Scientist: The target is a DUF5678 domain-containing protein from the Asgard group: MSVLIKNVKKELYARFKAKAAMKGLKLSEAFEEAMIKWINEDSPQTEEDKERALNNATLRRIRAELIKEHENEWVVISSGKLIGIYTDRERAIKAIRENNLEGKCNIVTPVKPLRRKVSIRYRRKE

The starting antibody Fv, with heavy chain (HC) and light chain (LC) each numbered sequentially, is: VH: EVQLVESGGGLVQPGKSLKLSCEASGFPFGGYFMHWVRQAPGRGLESVAYILNTPNLKKYADAVKGRFTVSRDNAKNLLFLQMNILKSEDTAMYYCARDDPEEDYWGQGTMVTVSS VL: DIQMTQSPSSLPASLGDRVTINCQASQDIEYDVNWYQQKPGKAPKLLIYYANFLADGVPSRFSGSGSGRDSSFTISSLESEDIGSYYCQQDEELLITFGPGTKLEIK

Structure prediction before any mutation:
Amino acid sequence: MSVLIKNVKKELYARFKAKAAMKGLKLSEAFEEAMIKWINEDSPQTEEDKERALNNATLRRIRAELIKEHENEWVVISSGKLIGIYTDRERAIKAIRENNLEGKCNIVTPVKPLRRKVSIRYRRKE
Amino acid sequence: EVQLVESGGGLVQPGKSLKLSCEASGFPFGGYFMHWVRQAPGRGLESVAYILNTPNLKKYADAVKGRFTVSRDNAKNLLFLQMNILKSEDTAMYYCARDDPEEDYWGQGTMVTVSS
Amino acid sequence: DIQMTQSPSSLPASLGDRVTINCQASQDIEYDVNWYQQKPGKAPKLLIYYANFLADGVPSRFSGSGSGRDSSFTISSLESEDIGSYYCQQDEELLITFGPGTKLEIK
């Protein structure tokens, strides 16, 4: 596929070509690599997006096992790690404070089958 | 500095038992999920056992279910693997590893040889 | 039980080559694939996590991609220190499983 792109800064394009040559890439391969990187960087691109992705991955990984012995208990996950399992929501929220997690994107949810879940985003902007 | 040091390997006859230990230092051990991975000589990596922060949640590979037990002592920063009814196919380097979604650490391994 | 397959099993390559290793899971694992490097006599080292995130201290010539059942790992320009074995690994389930490995060798 051929594409015409106008109004590209000459200096920027020259640097792009030089880097492609340094990496041993054809110009088309370099454009493809750059486009893939740009597309992937939009999702998940922020530290919050990465934290959310890792937390959800951990929850998916452990939910089935937790349901066996911890159904209706409350799980706390931060930075992709299980912080703890608690008998009620109040203790789970307390654990956020005790572990200094108020500034992070956390999962706080009861352990239940995937019919419905409560997601609590614990983030402060001041 | 994070360190994991395995011990307790050796030569053992089939049908016998062996207990491996892993001593952790340099990080808050009780807050991390831990696992054992083995590698037979010249072979690939094979997961053996997994233990969550709470000692009640353990998972085993099919090849070792009913024979191996993983446990930990968070106060002493120790991870254990009790290996019973050992078979020749259990011969491998055994690594303990810290499970972290962004950064992992592995010990140097301890060798277990099961031979008559 | 999630089984992981890997291709090729052995990969001879020249310095400066673009190298790609493929991995396939027996079921959908979304983005829950990691890539490890193992040098002879050494423990494995994490390179890529969650399909395409680069672990700390890992050179940018390493990359990963993929979702669902299919994943790939790429070295954009092979260097001599990149020789070793490479493993994909899933952590979609509690018990992790590894691919059989790819031995990367100088041609």
């Amino acid at each position: 596929m051929s594409v015409l792109i106008k109004n590209v800064k000459k200096e920027l394009y020259a640097r792009f070509k030089a880097k492609a040559a340094m990496k041993g890439l054809k110009l088309s391969e370099a454009f493809e690599e750059a486009m893939i990187k740009w597309i992937n960087e939009d999702s998940p691109q922020t530290e919050e997006d990465k934290e959310r992705a890792l937390n959800n991955a951990t929850l998916r990984r452990i939910r089935a096992e937790l349901i066996k012995e911890h159904e209706n208990e409350w799980v706390v996950i931060s930075s992709g790690k299980l912080i703890g399992i608690y008998t009620d929501r109040e203790r789970a929220i307390k654990a956020i404070r005790e572990n200094n997690l108020e500034g992070k994107c956390n999962i706080v949810t009861p352990v239940k089958p995937l019919r419905r879940k409560v997601s609590i985003r614990y983030r402060r902007k001041e | 500095e994070v360190q994991l040091v395995e011990s307790g390997g050796g030569l053992v006859q089939p049908g016998k038992s062996l207990k491996l230990s892993c001593e952790a230092s340099g990080f808050p051990f009780g807050g991390y999920f831990m696992h054992w991975v083995r590698q037979a000589p010249g072979r690939g990596l094979e997961s053996v056992a997994y233990i969550l922060n709470t000692p009640n949640l353990k998972k085993y590979a099919d090849a070792v279910k009913g024979r191996f037990t993983v446990s930990r002592d968070n106060a002493k920063n120790l991870l254990f693997l009790q290996m019973n009814i050992l078979k020749s196919e259990d011969t491998a380097m055994y690594y303990c590893a810290r499970d972290d979604p962004e950064e992992d650490y592995w010990g140097q391994g301890t060798m277990v040889t099961v031979s008559s | 039980d999630i089984q992981m397959t890997q291709s090729p099993s052995s990969l001879p390559a020249s310095l400066g080559d673009r190298v790609t290793i493929n991995c396939q899971a027996s079921q959908d694992i979304e983005y829950d694939v990691n890539w490890y490097q193992q040098k002879p006599g050494k423990a494995p080292k994490l390179l890529i996590y969650y399909a395409n995130f680069l672990a700390d201290g890992v050179p940018s010539r390493f990359s990963g991609s993929g979702s669902g059942r299919d994943s790939s790992f790429t070295i954009s320009s092979l260097e001599s220190e990149d020789i070793g074995s490479y493993y994909c690994q899933q952590d979609e389930e509690l018990l992790i499983t590894f691919g059989p490995g790819t031995k990367l060798e100088i041609k």

Colleague: All the structures and binding effects here are computed predictions, not measurements.

Scientist: Could HC N53W with LC L94W weaken the interaction with the target?

Colleague: Yes, it likely does. These swaps put bulky tryptophans into CDR-H2 and CDR-L3. Neither the starting design nor the mutant docks convincingly, so contacts can't explain the drop.

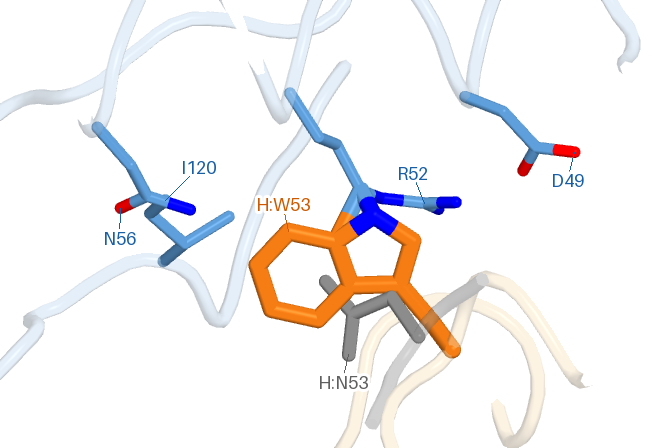
HC N53W near target Asp49, Arg52, Asn56 and Ile120, with the old binder overlaid on the new pose, the old side chain gray, the new one orange and target residues blue. The close-ups each come from a single predicted structure, whose polar contacts are dashed; the text follows the consensus of the predictions, so the two can differ.

Scientist: Suppose someone swaps in LC F53L and LC L94F. Is that an upgrade for binding?

Colleague: No, a predicted downgrade. CDR-L2 loses an aromatic ring and CDR-L3 gains one, but the placement stays uncertain and neither swap can be singled out.

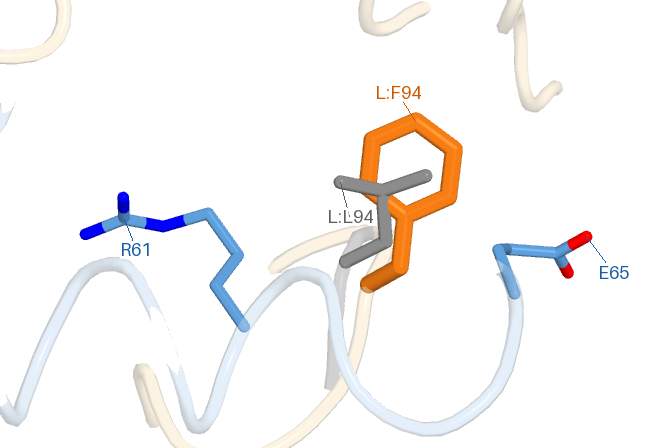
LC L94F near target Arg61 and Glu65, with the old binder overlaid on the new pose.

Scientist: Could HC N53Q with LC L94K give a tighter hold?

Colleague: No, a looser hold is expected. One lengthens an amide and the other replaces a hydrophobic side chain with a positive one. There is still no reliable pose to interpret.

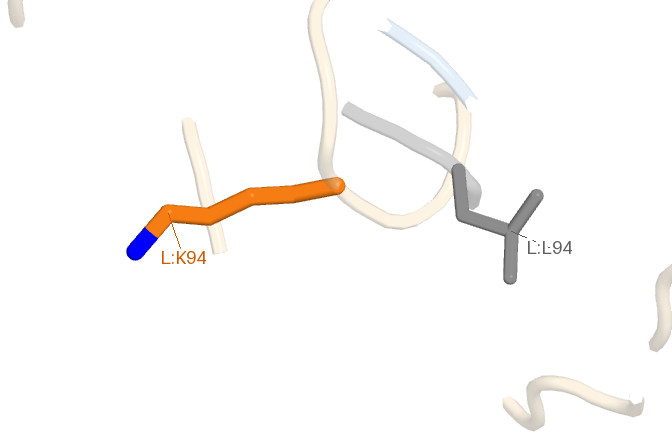
LC L94K, with the old binder overlaid on the new pose and no target residue near enough to draw.

Scientist: Sort LC L94Q alone into a bin: stronger binder, weaker binder or no change.

Colleague: Weaker binder, by prediction. Glutamine is polar where leucine is greasy, but without a settled pose the reason is unknown.

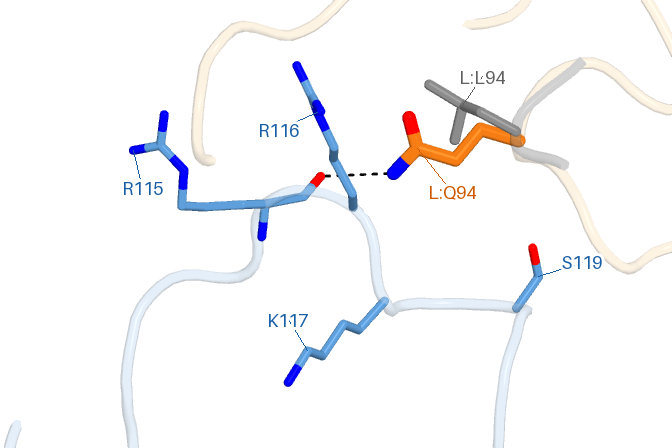
LC L94Q near target Arg115, Arg116, Lys117 and Ser119, with the old binder overlaid on the new pose.

Scientist: Verdict on HC N53W by itself?

Colleague: Detrimental, as modelled. Replacing the small amide with a large ring is unfavorable even without the LC swap, and the docking remains unresolved.

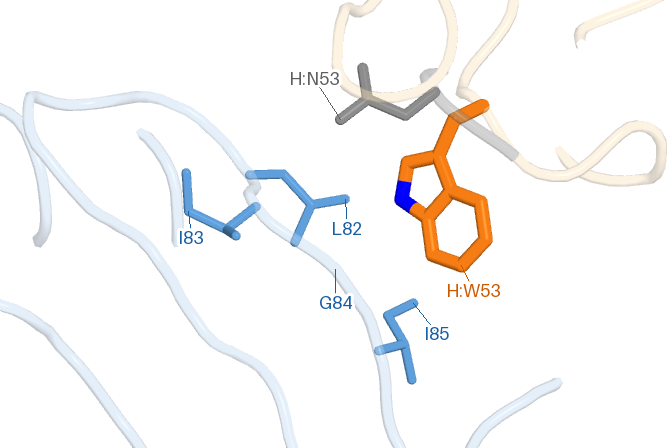
HC N53W near target Leu82, Ile83, Gly84 and Ile85.

Scientist: Would the LC I96F mutant bind less well than the running best?

Colleague: Yes, it is predicted to. A larger hydrophobic side chain in CDR-L3 yields no dependable contacts either. The starting design remains the running best.

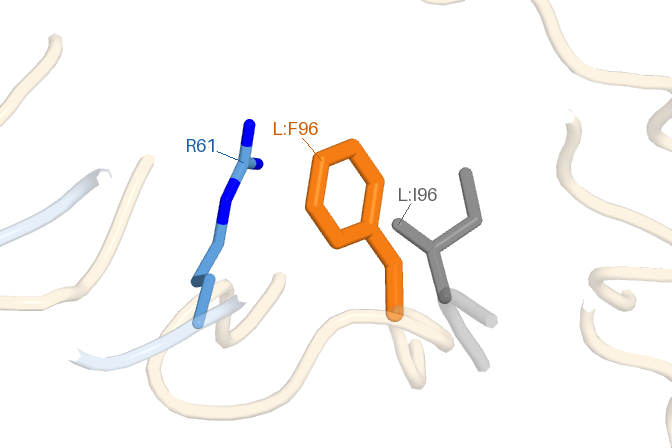
LC I96F near target Arg61.

Scientist: Could LC E92L with LC L95P weaken the interaction?

Colleague: Unlikely; it should strengthen it greatly, and this mutant becomes the running best. The antibody now has a credible pose, yet LC Leu92 only grazes target Arg60 and Arg61, and LC Pro95 makes no lasting contact. Proline restricts the backbone, so the pair may work by shaping CDR-L3. That is an inference, and neither swap can take the credit alone.

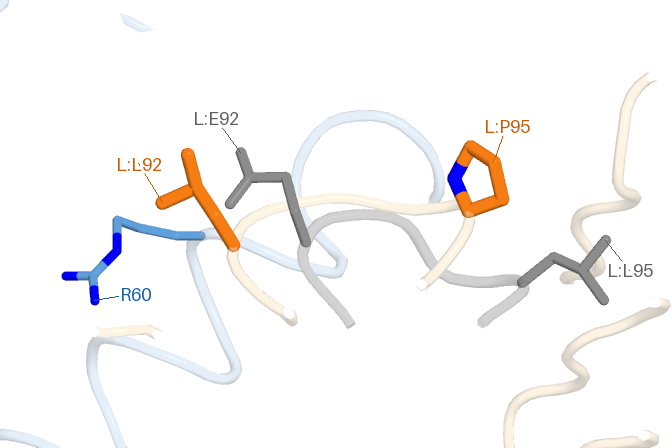
LC E92L and L95P, with target Arg60.

Scientist: Suppose we combine HC Y32Q, HC Y50E, HC N56L and LC E30W. An upgrade?

Colleague: No, a large predicted downgrade, and the pose becomes unreliable. In the running best, HC Tyr32 rests against target Lys81, HC Tyr50 hydrogen-bonds to target Arg61, HC Asn56 hydrogen-bonds to target Glu69, and LC Glu30 brushes target Arg60. The swaps remove two rings, an amide and an acid together, so any of them could be responsible.

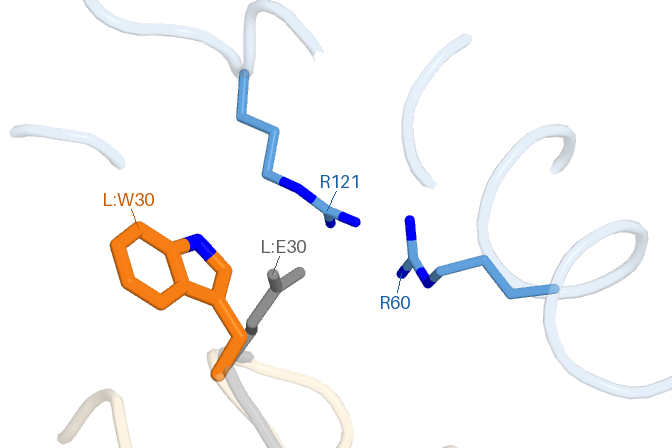
LC E30W near target Arg60 and Arg121, with the mutant overlaid on the earlier design's pose.

Scientist: Could HC E102R give a tighter hold?

Colleague: Yes, a tighter hold is predicted, and we keep it. HC Glu102, in CDR-H3, forms a salt bridge with target Lys50 but sits near the like charge of target Glu47. Arginine bridges to both Glu47 and Glu51 on that target helix while still leaning on its Leu54. Turning repulsion into attraction probably outweighs losing the old bridge and two hydrogen bonds elsewhere, from LC Tyr49 to target Lys50 and from the LC Asp91 backbone to target Arg61.

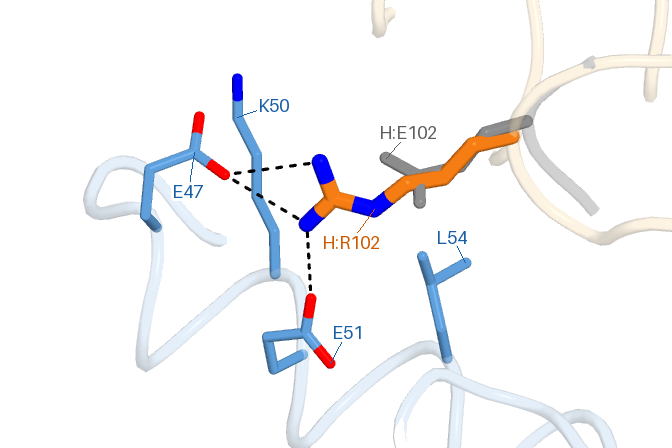
HC E102R with target Glu47, Lys50, Glu51 and Leu54.

Scientist: Which bin for HC G31K with LC F53L: stronger, weaker or no change?

Colleague: Stronger binder, by prediction, so both carry forward. HC position 31, in CDR-H1, only skims target Lys81 as either glycine or lysine. LC Phe53 lies against target Pro44 and Lys50, whereas leucine keeps just Lys50, and HC Pro101 loses touch with target Gly80. These contacts don't explain the gain. LC F53L also appears in an earlier, less favored pair, but with a different partner and no settled pose.

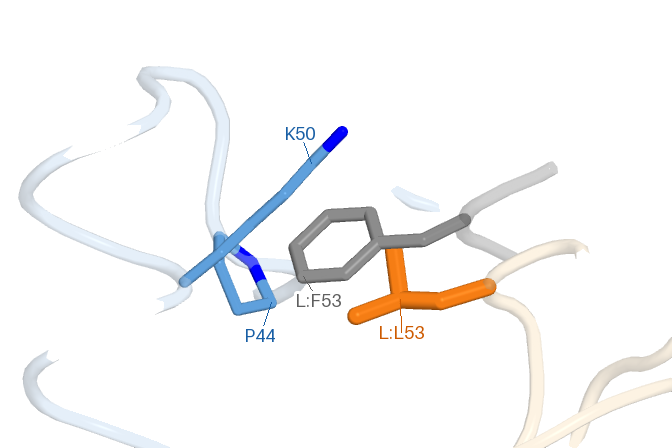
LC F53L with target Pro44 and Lys50.

Scientist: Verdict on HC F33Y with HC K59N?

Colleague: Strongly detrimental, as computed, with no trustworthy pose left. HC Phe33, in CDR-H1, nestles against target Thr58, Ile62 and Leu82. HC Lys59, in CDR-H2, forms a salt bridge with target Glu65, though it is also near target Lys68. The mutant adds a hydroxyl at a largely hydrophobic patch and removes the bridging charge; either might hurt.

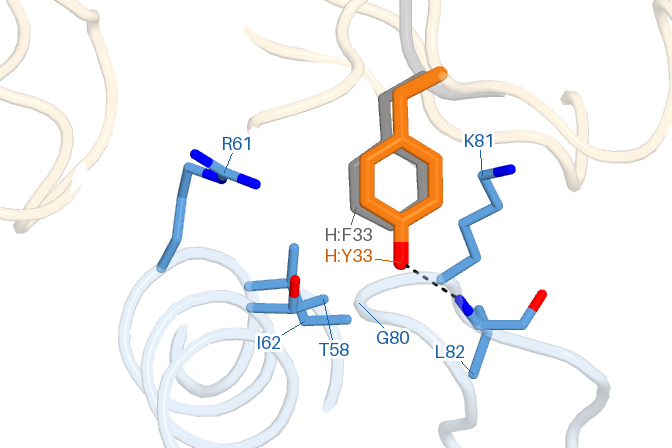
HC F33Y with target Thr58, Arg61, Ile62, Gly80, Lys81 and Leu82.

Scientist: Would LC L94I bind less well than the running best?

Colleague: Yes, far less well, the prediction says. LC Leu94 lies against target Arg61, and with isoleucine the docking turns uncertain. The two are equal in size, but isoleucine branches nearer the backbone, which may spoil the fit or the loop's shape. A need for leucine's particular shape would also fit the earlier swaps here, though those lack reliable poses.

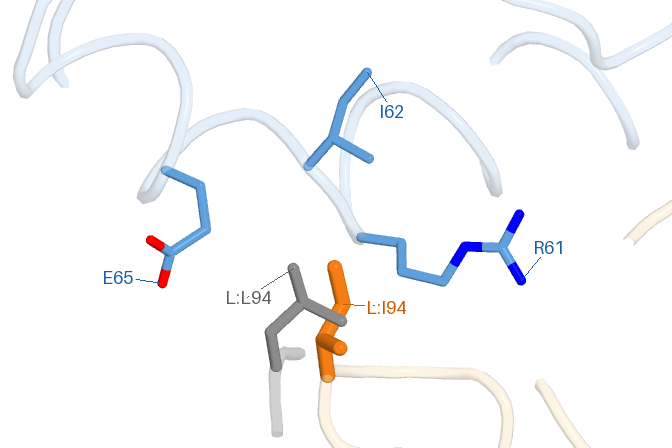
LC L94I with target Arg61, Ile62 and Glu65.

Scientist: Could HC F33Y on its own weaken the interaction?

Colleague: Yes, it likely weakens it severely, and again the pose is lost. One added hydroxyl is enough, presumably because it crowds target Thr58, Ile62 and Leu82 or is buried without a good hydrogen-bond partner. That could account for the earlier pair's result, leaving the effect of HC K59N unknown.

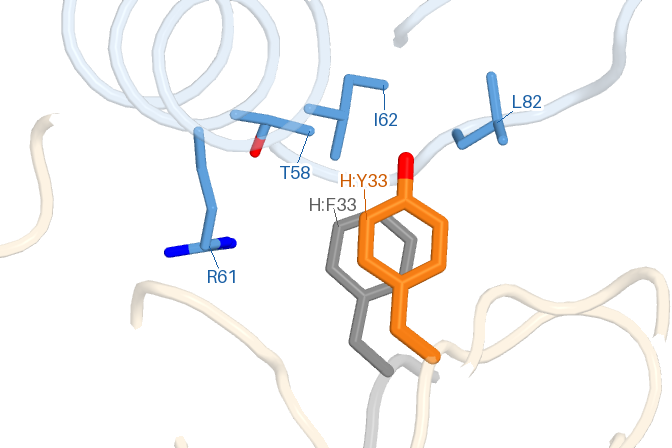
HC F33Y with target Thr58, Arg61, Ile62 and Leu82.

Scientist: Suppose someone swaps in HC T54V, LC Y31R, LC N52S and LC D91T. An upgrade?

Colleague: Yes, a predicted upgrade, and all four stay. LC Tyr31, in CDR-L1, hardly reaches target Asp42, whereas arginine presses against target Ser43 in that loop and hydrogen-bonds to it. LC Glu30 also gains closer contact with target Arg60.

There are losses too. LC Ser52 keeps asparagine's hydrogen bond to target Ser43 but not the one to target Asn40. LC Thr91 gives up aspartate's salt bridge and just brushes target Arg61. HC Val54 lightly touches target Leu82 and Ile85, where threonine sits firmly against Ile85. The new contacts may outweigh these losses, but no swap is isolated.

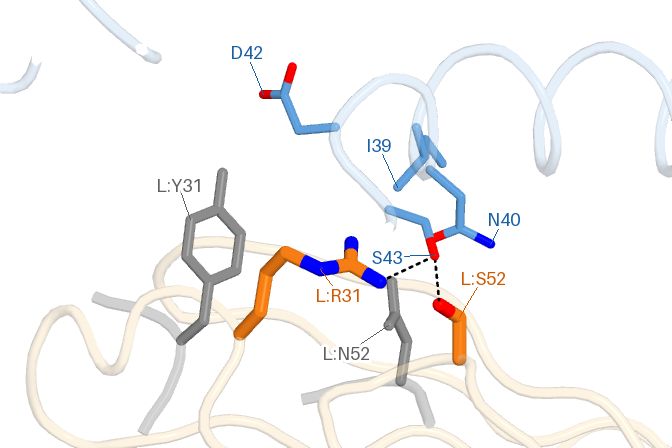
LC Y31R and N52S with target Ile39, Asn40, Asp42 and Ser43.

Scientist: Which design is best overall?

Colleague: That last mutant, which has a confidently modelled interface and is predicted to bind far better than the start. It carries HC G31K, T54V and E102R, plus LC Y31R, N52S, F53L, D91T, E92L and L95P: VH: EVQLVESGGGLVQPGKSLKLSCEASGFPFGKYFMHWVRQAPGRGLESVAYILNVPNLKKYADAVKGRFTVSRDNAKNLLFLQMNILKSEDTAMYYCARDDPREDYWGQGTMVTVSS VL: DIQMTQSPSSLPASLGDRVTINCQASQDIERDVNWYQQKPGKAPKLLIYYASLLADGVPSRFSGSGSGRDSSFTISSLESEDIGSYYCQQTLELPITFGPGTKLEIK

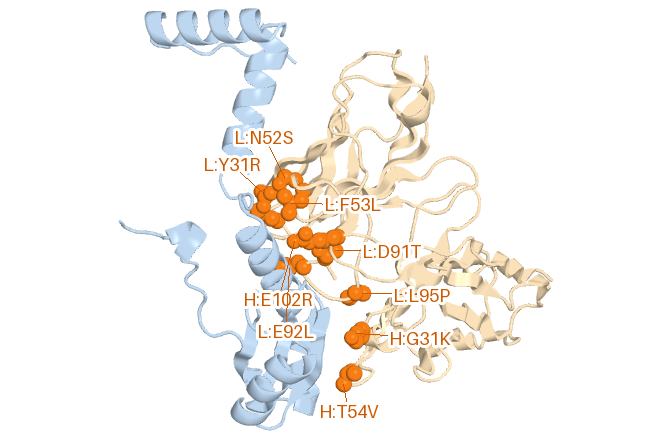
The final complex, with the target pale blue, the binder pale orange and side chains that differ from the start as orange spheres.

Scientist: So what does this target want from a binder?

Colleague: The predictions favor a hydrophobic center with matched charges around it. HC Phe33 covers target Thr58, Ile62 and Leu82, supported by HC Leu52, Pro55 and Leu57 nearby. Target Arg61 takes a salt bridge from HC Asp99, a hydrogen bond from HC Tyr50 and packing from LC Leu94 and Ile96. Target Arg60 pairs with acidic LC Glu30 and Asp32.

The target's acids suit positive side chains: HC Arg102 for Glu47 and Glu51, and HC Lys59 for Glu65. LC Arg31 and Ser52 supply hydrogen bonds to target Ser43, and HC Asn53 bonds to the backbone of target Leu82.

The predictions also favor keeping LC Leu92 and Pro95 together. They argue against an acid at HC 102, tryptophan at HC 53, and even seemingly conservative swaps to tyrosine at HC 33 or isoleucine at LC 94.